The target was a probable nicotinate-nucleotide adenylyltransferase from a Gammaproteobacteria bacterium.

Target sequence: MTNPEAGLAVFGGTFDPVHFGHLRSASAVRDFLGVPCVKLVPSSIPPHRENPSSTPAQRLSMLRIATCEEETMAVDDREISRQGISYTADTLASFRCELGVTAPFYFVLGIDSYATLHRWHRWQDIADIAHLIVLDRPGYPQEIPSEVQAWSENRLVEGPEGMKQRAFGCVCRITLEQVDISATNLRDKLKSGIRPTGEMPEKVIDFVIEHGLYCE

Starting nanobody, numbered sequentially along the chain: QVQLQESGGGLVQAGGSLRLSCAVSGSIFNIVTVDWYRQAPGKQRELVASLTSGGTTNYADSVKGRFTITRDNAKNTVYLQMNSLKPEDTAVYYCHALSAESRGQVILREYWGQGTQVTVSS

Predicted complex (target, then binder):
Amino acid sequence: MTNPEAGLAVFGGTFDPVHFGHLRSASAVRDFLGVPCVKLVPSSIPPHRENPSSTPAQRLSMLRIATCEEETMAVDDREISRQGISYTADTLASFRCELGVTAPFYFVLGIDSYATLHRWHRWQDIADIAHLIVLDRPGYPQEIPSEVQAWSENRLVEGPEGMKQRAFGCVCRITLEQVDISATNLRDKLKSGIRPTGEMPEKVIDFVIEHGLYCE
Amino acid sequence: QVQLQESGGGLVQAGGSLRLSCAVSGSIFNIVTVDWYRQAPGKQRELVASLTSGGTTNYADSVKGRFTITRDNAKNTVYLQMNSLKPEDTAVYYCHALSAESRGQVILREYWGQGTQVTVSS
């Protein structure tokens, strides 16, 4: 690893399965922010009745396989290891505690998650812990609720410079132009016996097949 | 928009050296980083070295102390000097660039070269 004063970025998600949309986004954000490492943090089972097609342990294994040769990406299992429902505010606070009070800390989330931010446990406190990096999708308009928009109005920045000088508090919206890869389409391909070469790491595909994932 | 052209690959004996070049052309004003990646047969593409527009460098642990990334601004060219080469360094090496443009929000774009083969014989 390199200089911890350069900060840390955390990328949360289900990763069911992890794919190059996730990995490319993590790499681009790492470079844009100038952080030495991005931590991928798989969630536990969501509190909704959505049932991930893989277990938390399987999703963690796939992430470790996907990142094992990439020294600037690491997997953190603290949400999966926690009993019960994991709240993002608590997860971010635990990272902040480890990182200290001065280094920049960046929480990366998709625009769809950001659009529901006002429903999260202690959602207004998150910007007191971290900067928010919001990954927007090109060509997809997303309405941001007035509560979130008003909350973020004085936090918006258009570049990394202001964020690097602060430990937390900024919101930066980013659009990354890239191939549209979705976990849902990948699960459909795998269910149909189609190998999604070029969309996921080959060793992750091998793990999926070996463990009979996404076949029904 | 941005075009990347690699050169300098080839066959070299273990312990030898090569210098790769990445010529960057087109709309270069907004380039944030220029990197080198590599992909060995059967493996994922992995970051080898990165260089920010501000001059900060980063290296994979597997190449630290052996590889050096530098830039010649007059030629818009980024170099990867590879010393003490090992058979494990055999791969296709790709130049990669990230651009950032601010228009109310940040727009990131990635660009890739076609790659250049490096083969290290034992």

All structures and outcomes here were predicted by computer, and none was measured.

## Mutant 1

The binder's CDR3 took three swaps, G104->Q, R109->W and E110->D, and the mutant ranked far worse than the starting design. It could not be placed reliably on the target. Before the swaps, G104 had grazed target E158, while R109 and E110 had formed salt bridges with target E177 and R24. Tryptophan cannot make such a bridge and aspartate has less reach than glutamate, but no single swap could be blamed.

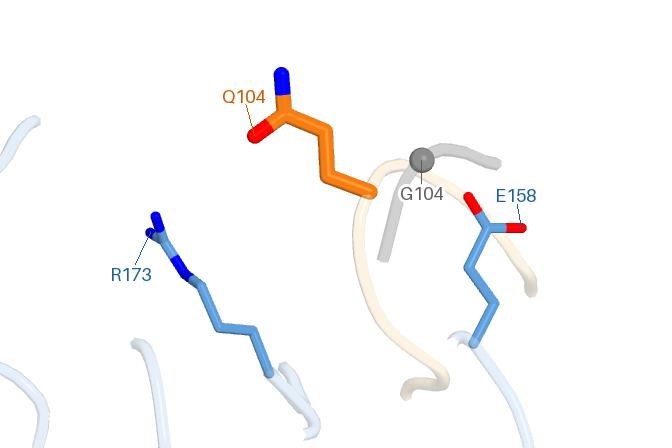
G104->Q laid onto the earlier pose near target E158 and R173, with the old side chain gray, the new one orange and target residues blue. The close-ups each come from a single predicted structure, whose polar contacts are dashed; the description keeps to bonds found in a majority of the models.

## Mutant 2

With G54->S in CDR2 and Q105->G and E110->N in CDR3, the design underperformed in silico. Binder Q105 had rested against target R173 and hydrogen-bonded to T175, whereas glycine only brushed E158 and R173. N110 gave up the salt bridge to target R24 for a faint touch on Q178. Position 54 had no steady contact either way, so the CDR3 losses were the more visible explanation.

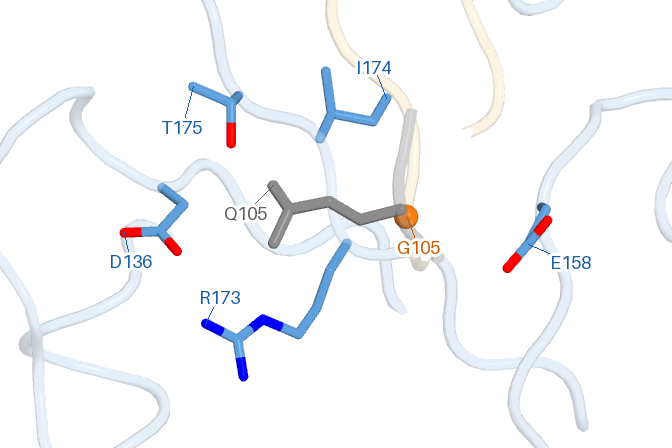
Q105->G with target D136, E158, R173, I174 and T175.

## Mutant 3

S102->F, Q105->Y and L108->K, all in CDR3, came out far behind in the prediction. No dependable pose emerged. Binder S102 had hydrogen-bonded to the backbone of target E158, which a phenylalanine side chain cannot do, and Q105 had bonded to T175. L108 had nestled among target A28, F32, I174 and L176, a hydrophobic patch that seemed a poor home for a charge.

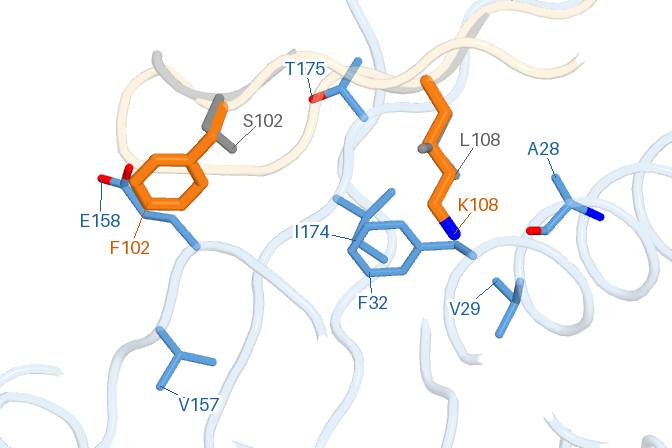
L108->K and S102->F laid onto the earlier pose, with target A28, V29, F32, V157, E158, I174 and T175.

## Mutant 4

Combining T33->L in CDR1, N58->R in CDR2 and G104->S in CDR3 gave a far worse ranking. Binder R58 gained a salt bridge to target D31 and a hydrogen bond to the V35 backbone, but sat near the like-charged R30. L33 and S104 kept their predecessors' contacts. Elsewhere, binder Y37 and Q44 lost their hydrogen bonds to target R30 and the A66 backbone, and L98 left D31. The new contacts apparently failed to make up for that disturbance.

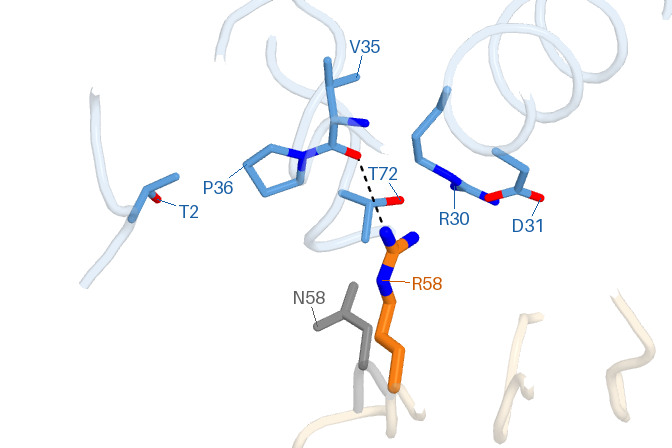
N58->R with target T2, R30, D31, V35, P36 and T72.

## Mutant 5

V32->I in CDR1, with G104->D and E110->R in CDR3, underperformed by a wide margin. The model found no convincing placement. Binder V32 had only skimmed target D31 and F32. The other swaps put an acid where G104 had neighbored target E158, and a base where E110 had paired with target R24, so repulsion was plausible at either site.

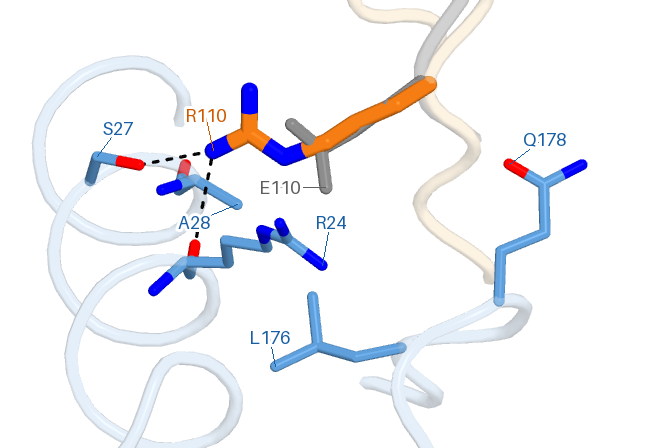
E110->R with target R24, S27, A28, L176 and Q178.

## Mutant 6

On its own, G104->L in CDR3 ranked far worse. Leucine touched target E158 as lightly as glycine had, but the pose shifted. Binder Y37 and Q44 lost their hydrogen bonds to target R30 and the A66 backbone, and R109 no longer lay against E177. Glycine's value probably lay in the loop shape it allowed, since it can adopt backbone angles that other residues resist.

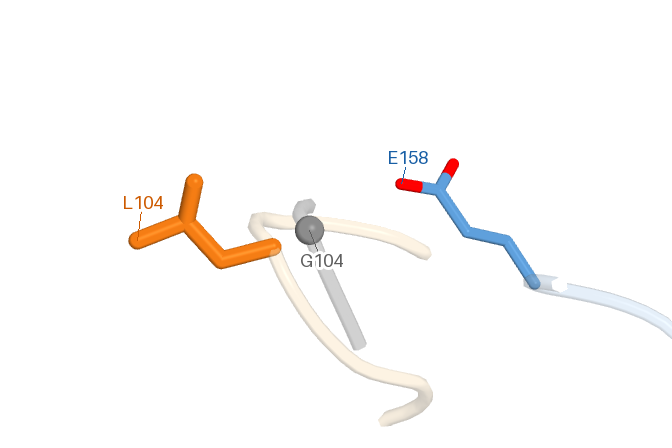
G104->L beside target E158.

## Mutant 7

The single CDR3 swap L108->K left the design far behind in the prediction. No trustworthy complex formed. Binder L108 had covered target A28, F32, I174 and L176 while its backbone paired with those of T175 and E177. Burying a charge there would be costly and could unseat that pairing too. This swap alone was enough to account for the result of mutant 3.

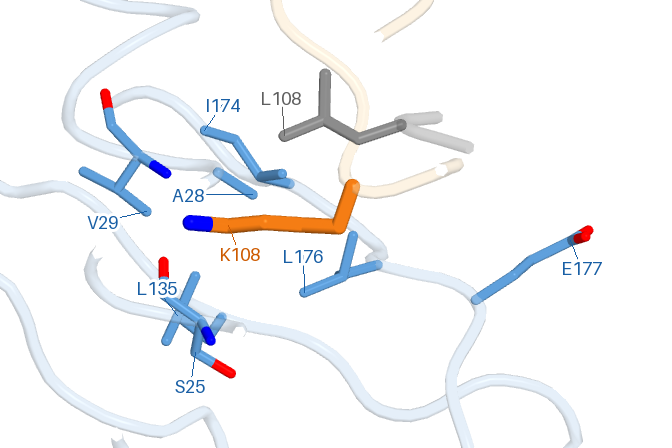
L108->K laid onto the earlier pose, with target S25, A28, V29, L135, I174, L176 and E177.

## Mutant 8

F29->S in CDR1, G54->D in CDR2 and Q105->R in CDR3 ranked about level with the current lead, still the starting design, and were not kept. Binder R105 traded the hydrogen bond to target T175 for a salt bridge with D136, and still leaned on R173 despite their like charges. Binder Q44 lost its bond to the target A66 backbone, while positions 29 and 54 had no steady contact. Gains and losses may have cancelled.

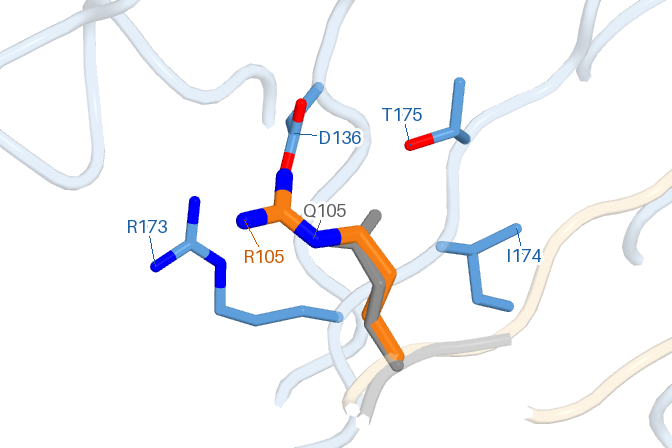
Q105->R with target D136, R173, I174 and T175.

## Mutant 9

Q105->E, alone in CDR3, underperformed badly in silico. Glutamate kept the hydrogen bond to target T175, but no longer rested on R173 and brought a negative charge close to D136. Because glutamine and glutamate are nearly the same shape, charge was the likely cause. That also fitted the tolerance of arginine in mutant 8.

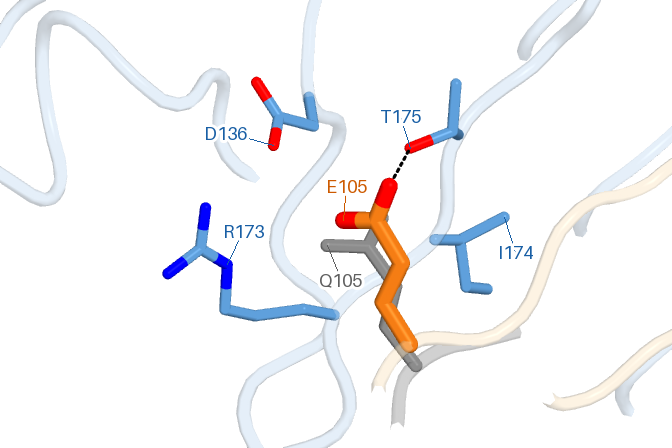
Q105->E with target D136, R173, I174 and T175.

## Mutant 10

The mutant carrying V32->H in CDR1 and G104->T and R109->Y in CDR3 ranked far worse. Its position on the target was left uncertain. Tyrosine could not reproduce binder R109's salt bridge to target E177, and V32 had made only marginal contact. Given mutant 6, losing G104 might have sufficed, so little was learned about the other swaps.

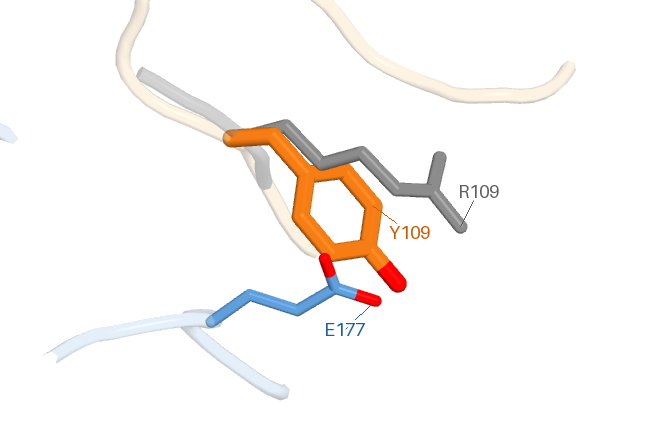
R109->Y laid onto the earlier pose beside target E177.

## Mutant 11

T33->V, a lone swap in CDR1, came out ahead in the prediction and became the current lead. Valine sat against target D31 as threonine had, and binder E110 gained a backbone hydrogen bond to target Q178. Replacing a hydroxyl with a methyl preserved the branched shape and may have suited a partly buried spot, though the contacts did not fully explain the gain. The larger leucine had appeared only alongside other swaps, in mutant 4.

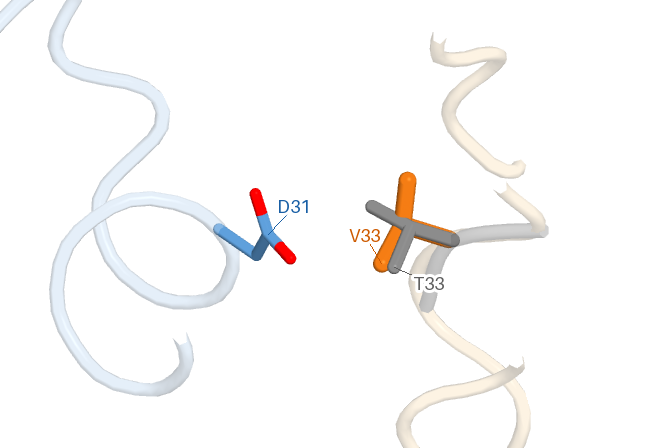
T33->V beside target D31.

## Mutant 12

Added to the V33 lead, the CDR3 swaps L98->Q, S102->D and G104->D ranked far worse. The binder had no well-defined pose. Its L98 had lain against target A28 and F32, a nonpolar surface less suited to glutamine. The aspartates replaced residues next to target E158, inviting repulsion, and removed both the S102 hydroxyl and the flexible glycine. Any of these could have contributed.

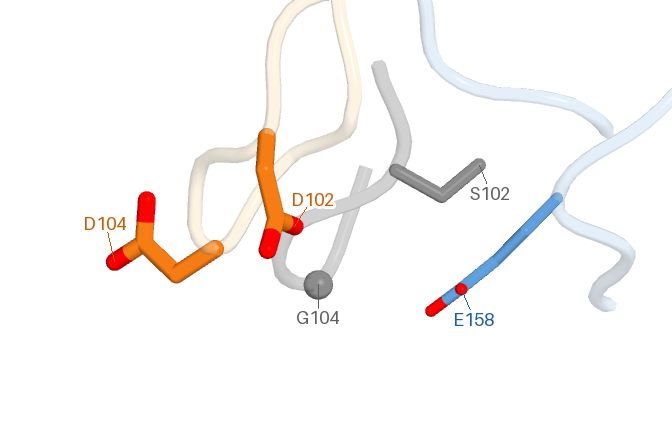
S102->D and G104->D laid onto the earlier pose beside target E158.

## Mutant 13

V34->L in CDR1, with A100->S and L108->I in CDR3, outperformed the current lead in silico and replaced it, with V33 retained. Binder I108 lost touch with target A28 but kept F32, I174, L176 and the backbone pairing. S100 met target F32 more lightly than alanine had, and binder position 34 stayed out of steady contact.

Elsewhere, binder Y37 gained a hydrogen bond to target D31, and T56 settled against target G34 and bonded to K164. The salt bridge from binder E110 to target R24 disappeared, so it was evidently dispensable here. A small reseating of the binder may have helped, but no swap could be credited individually.

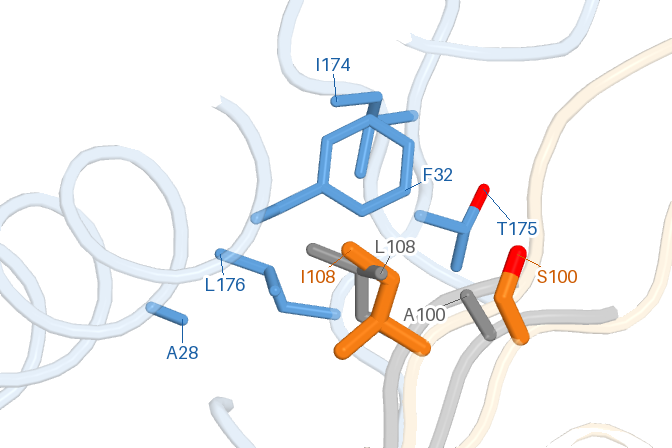
L108->I and A100->S with target A28, F32, I174, T175 and L176.

## Mutant 14

N30->S in CDR1, plus S102->T and Q105->G in CDR3, fell behind the new lead in the prediction. Binder T102 still touched target E158 but lost the hydrogen bond to its backbone. G105 barely reached target R173 and gave up the bond to T175, much as in mutant 2. Binder position 30 made no steady contact, so the thinner CDR3 contacts were the likelier cause.

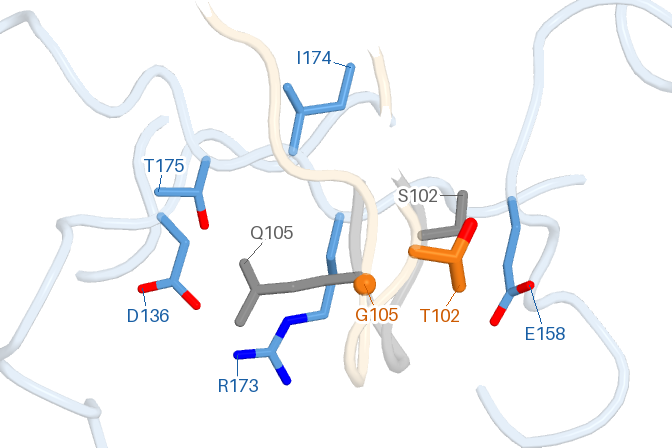
Q105->G and S102->T with target D136, E158, R173, I174 and T175.

## Mutant 15

A far worse ranking followed F29->S in CDR1, G54->S in CDR2 and S102->T in CDR3. Binder T102 again failed to bond to the target E158 backbone, perhaps because its extra methyl turned the hydroxyl away. S54 lost glycine's slight contact with target E161, and position 29 remained off the interface. These small changes did not explain so large a drop.

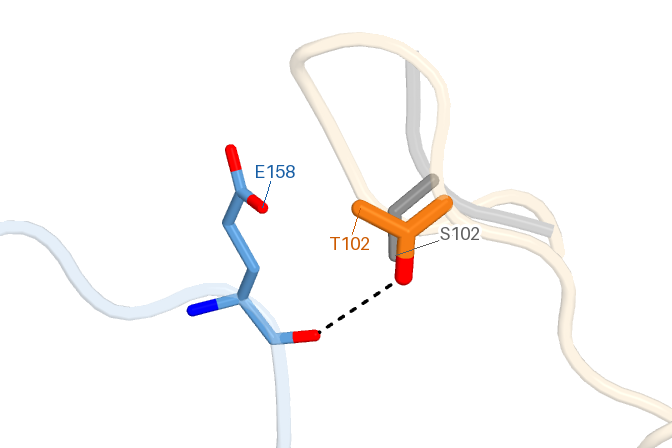
S102->T beside target E158.

## Mutant 16

With T52->S and N58->E in CDR2 and I107->M in CDR3, the mutant came out well behind in the prediction. In the current lead, binder N58 had hydrogen-bonded to the backbone of target G34 and rested on P36. Glutamate, lacking an amide donor, did neither. S52 lost light contacts with target D31 and G34, and M107 lay against T175 instead of E177. Binder K43 and L47 also parted from target E69 and R30, suggesting a wider loosening along the framework.

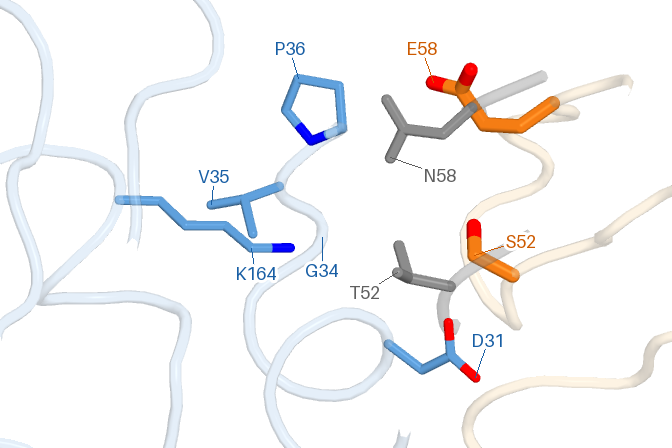
N58->E and T52->S with target D31, G34, V35, P36 and K164.

## Mutant 17

Tested alone, G54->S in CDR2 ranked worse than the current lead. Serine formed hydrogen bonds to target E161 and K164, where glycine had only grazed E161, so the contacts did not explain the result. Exposed hydrogen bonds compete with water and may have added little. This swap could have contributed to the drop in mutant 15.

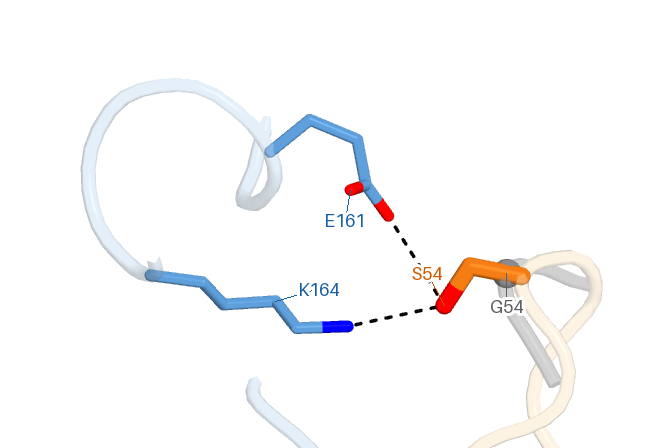
G54->S with target E161 and K164.

## What the predictions favored

The best design was mutant 13, carrying T33->V, V34->L, A100->S and L108->I. It ranked far better than the start and had a confident predicted interface.

Final sequence: QVQLQESGGGLVQAGGSLRLSCAVSGSIFNIVVLDWYRQAPGKQRELVASLTSGGTTNYADSVKGRFTITRDNAKNTVYLQMNSLKPEDTAVYYCHALSSESRGQVIIREYWGQGTQVTVSS

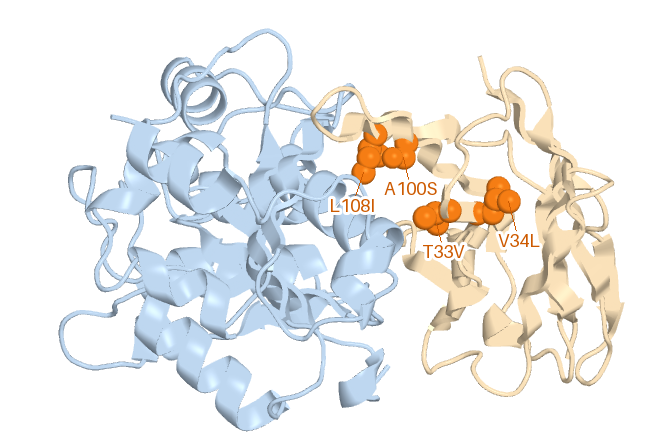
The final complex, with the target pale blue, the binder pale orange and side chains that differ from the start as orange spheres.

The predictions favored a CDR3 whose backbone paired with target R173, T175 and E177 through binder positions 106 and 108. Hydrophobic side chains at 98, 106 and 108 covered target F32 and its neighbors, with leucine or isoleucine accepted at 108. Every mutant lacking G104 ranked far worse. Position 105 suited glutamine and appeared to tolerate arginine. S102 bonded to the target E158 backbone and R109 paired with target E177, though neither was varied alone.

Outside CDR3, valine was favored over threonine at binder position 33, against target D31. Binder Y37 bonded to target R30 and D31, T56 and N58 engaged the target's G34 to P36 loop, and framework residues met target E69 to E71.

The clearest things to avoid were lysine at binder position 108, glutamate at 105, a side chain at 104 and serine at 54. New polar contacts alone were a poor guide. The predictions favored conservative swaps that preserved the CDR3 backbone pairing and its hydrophobic contacts.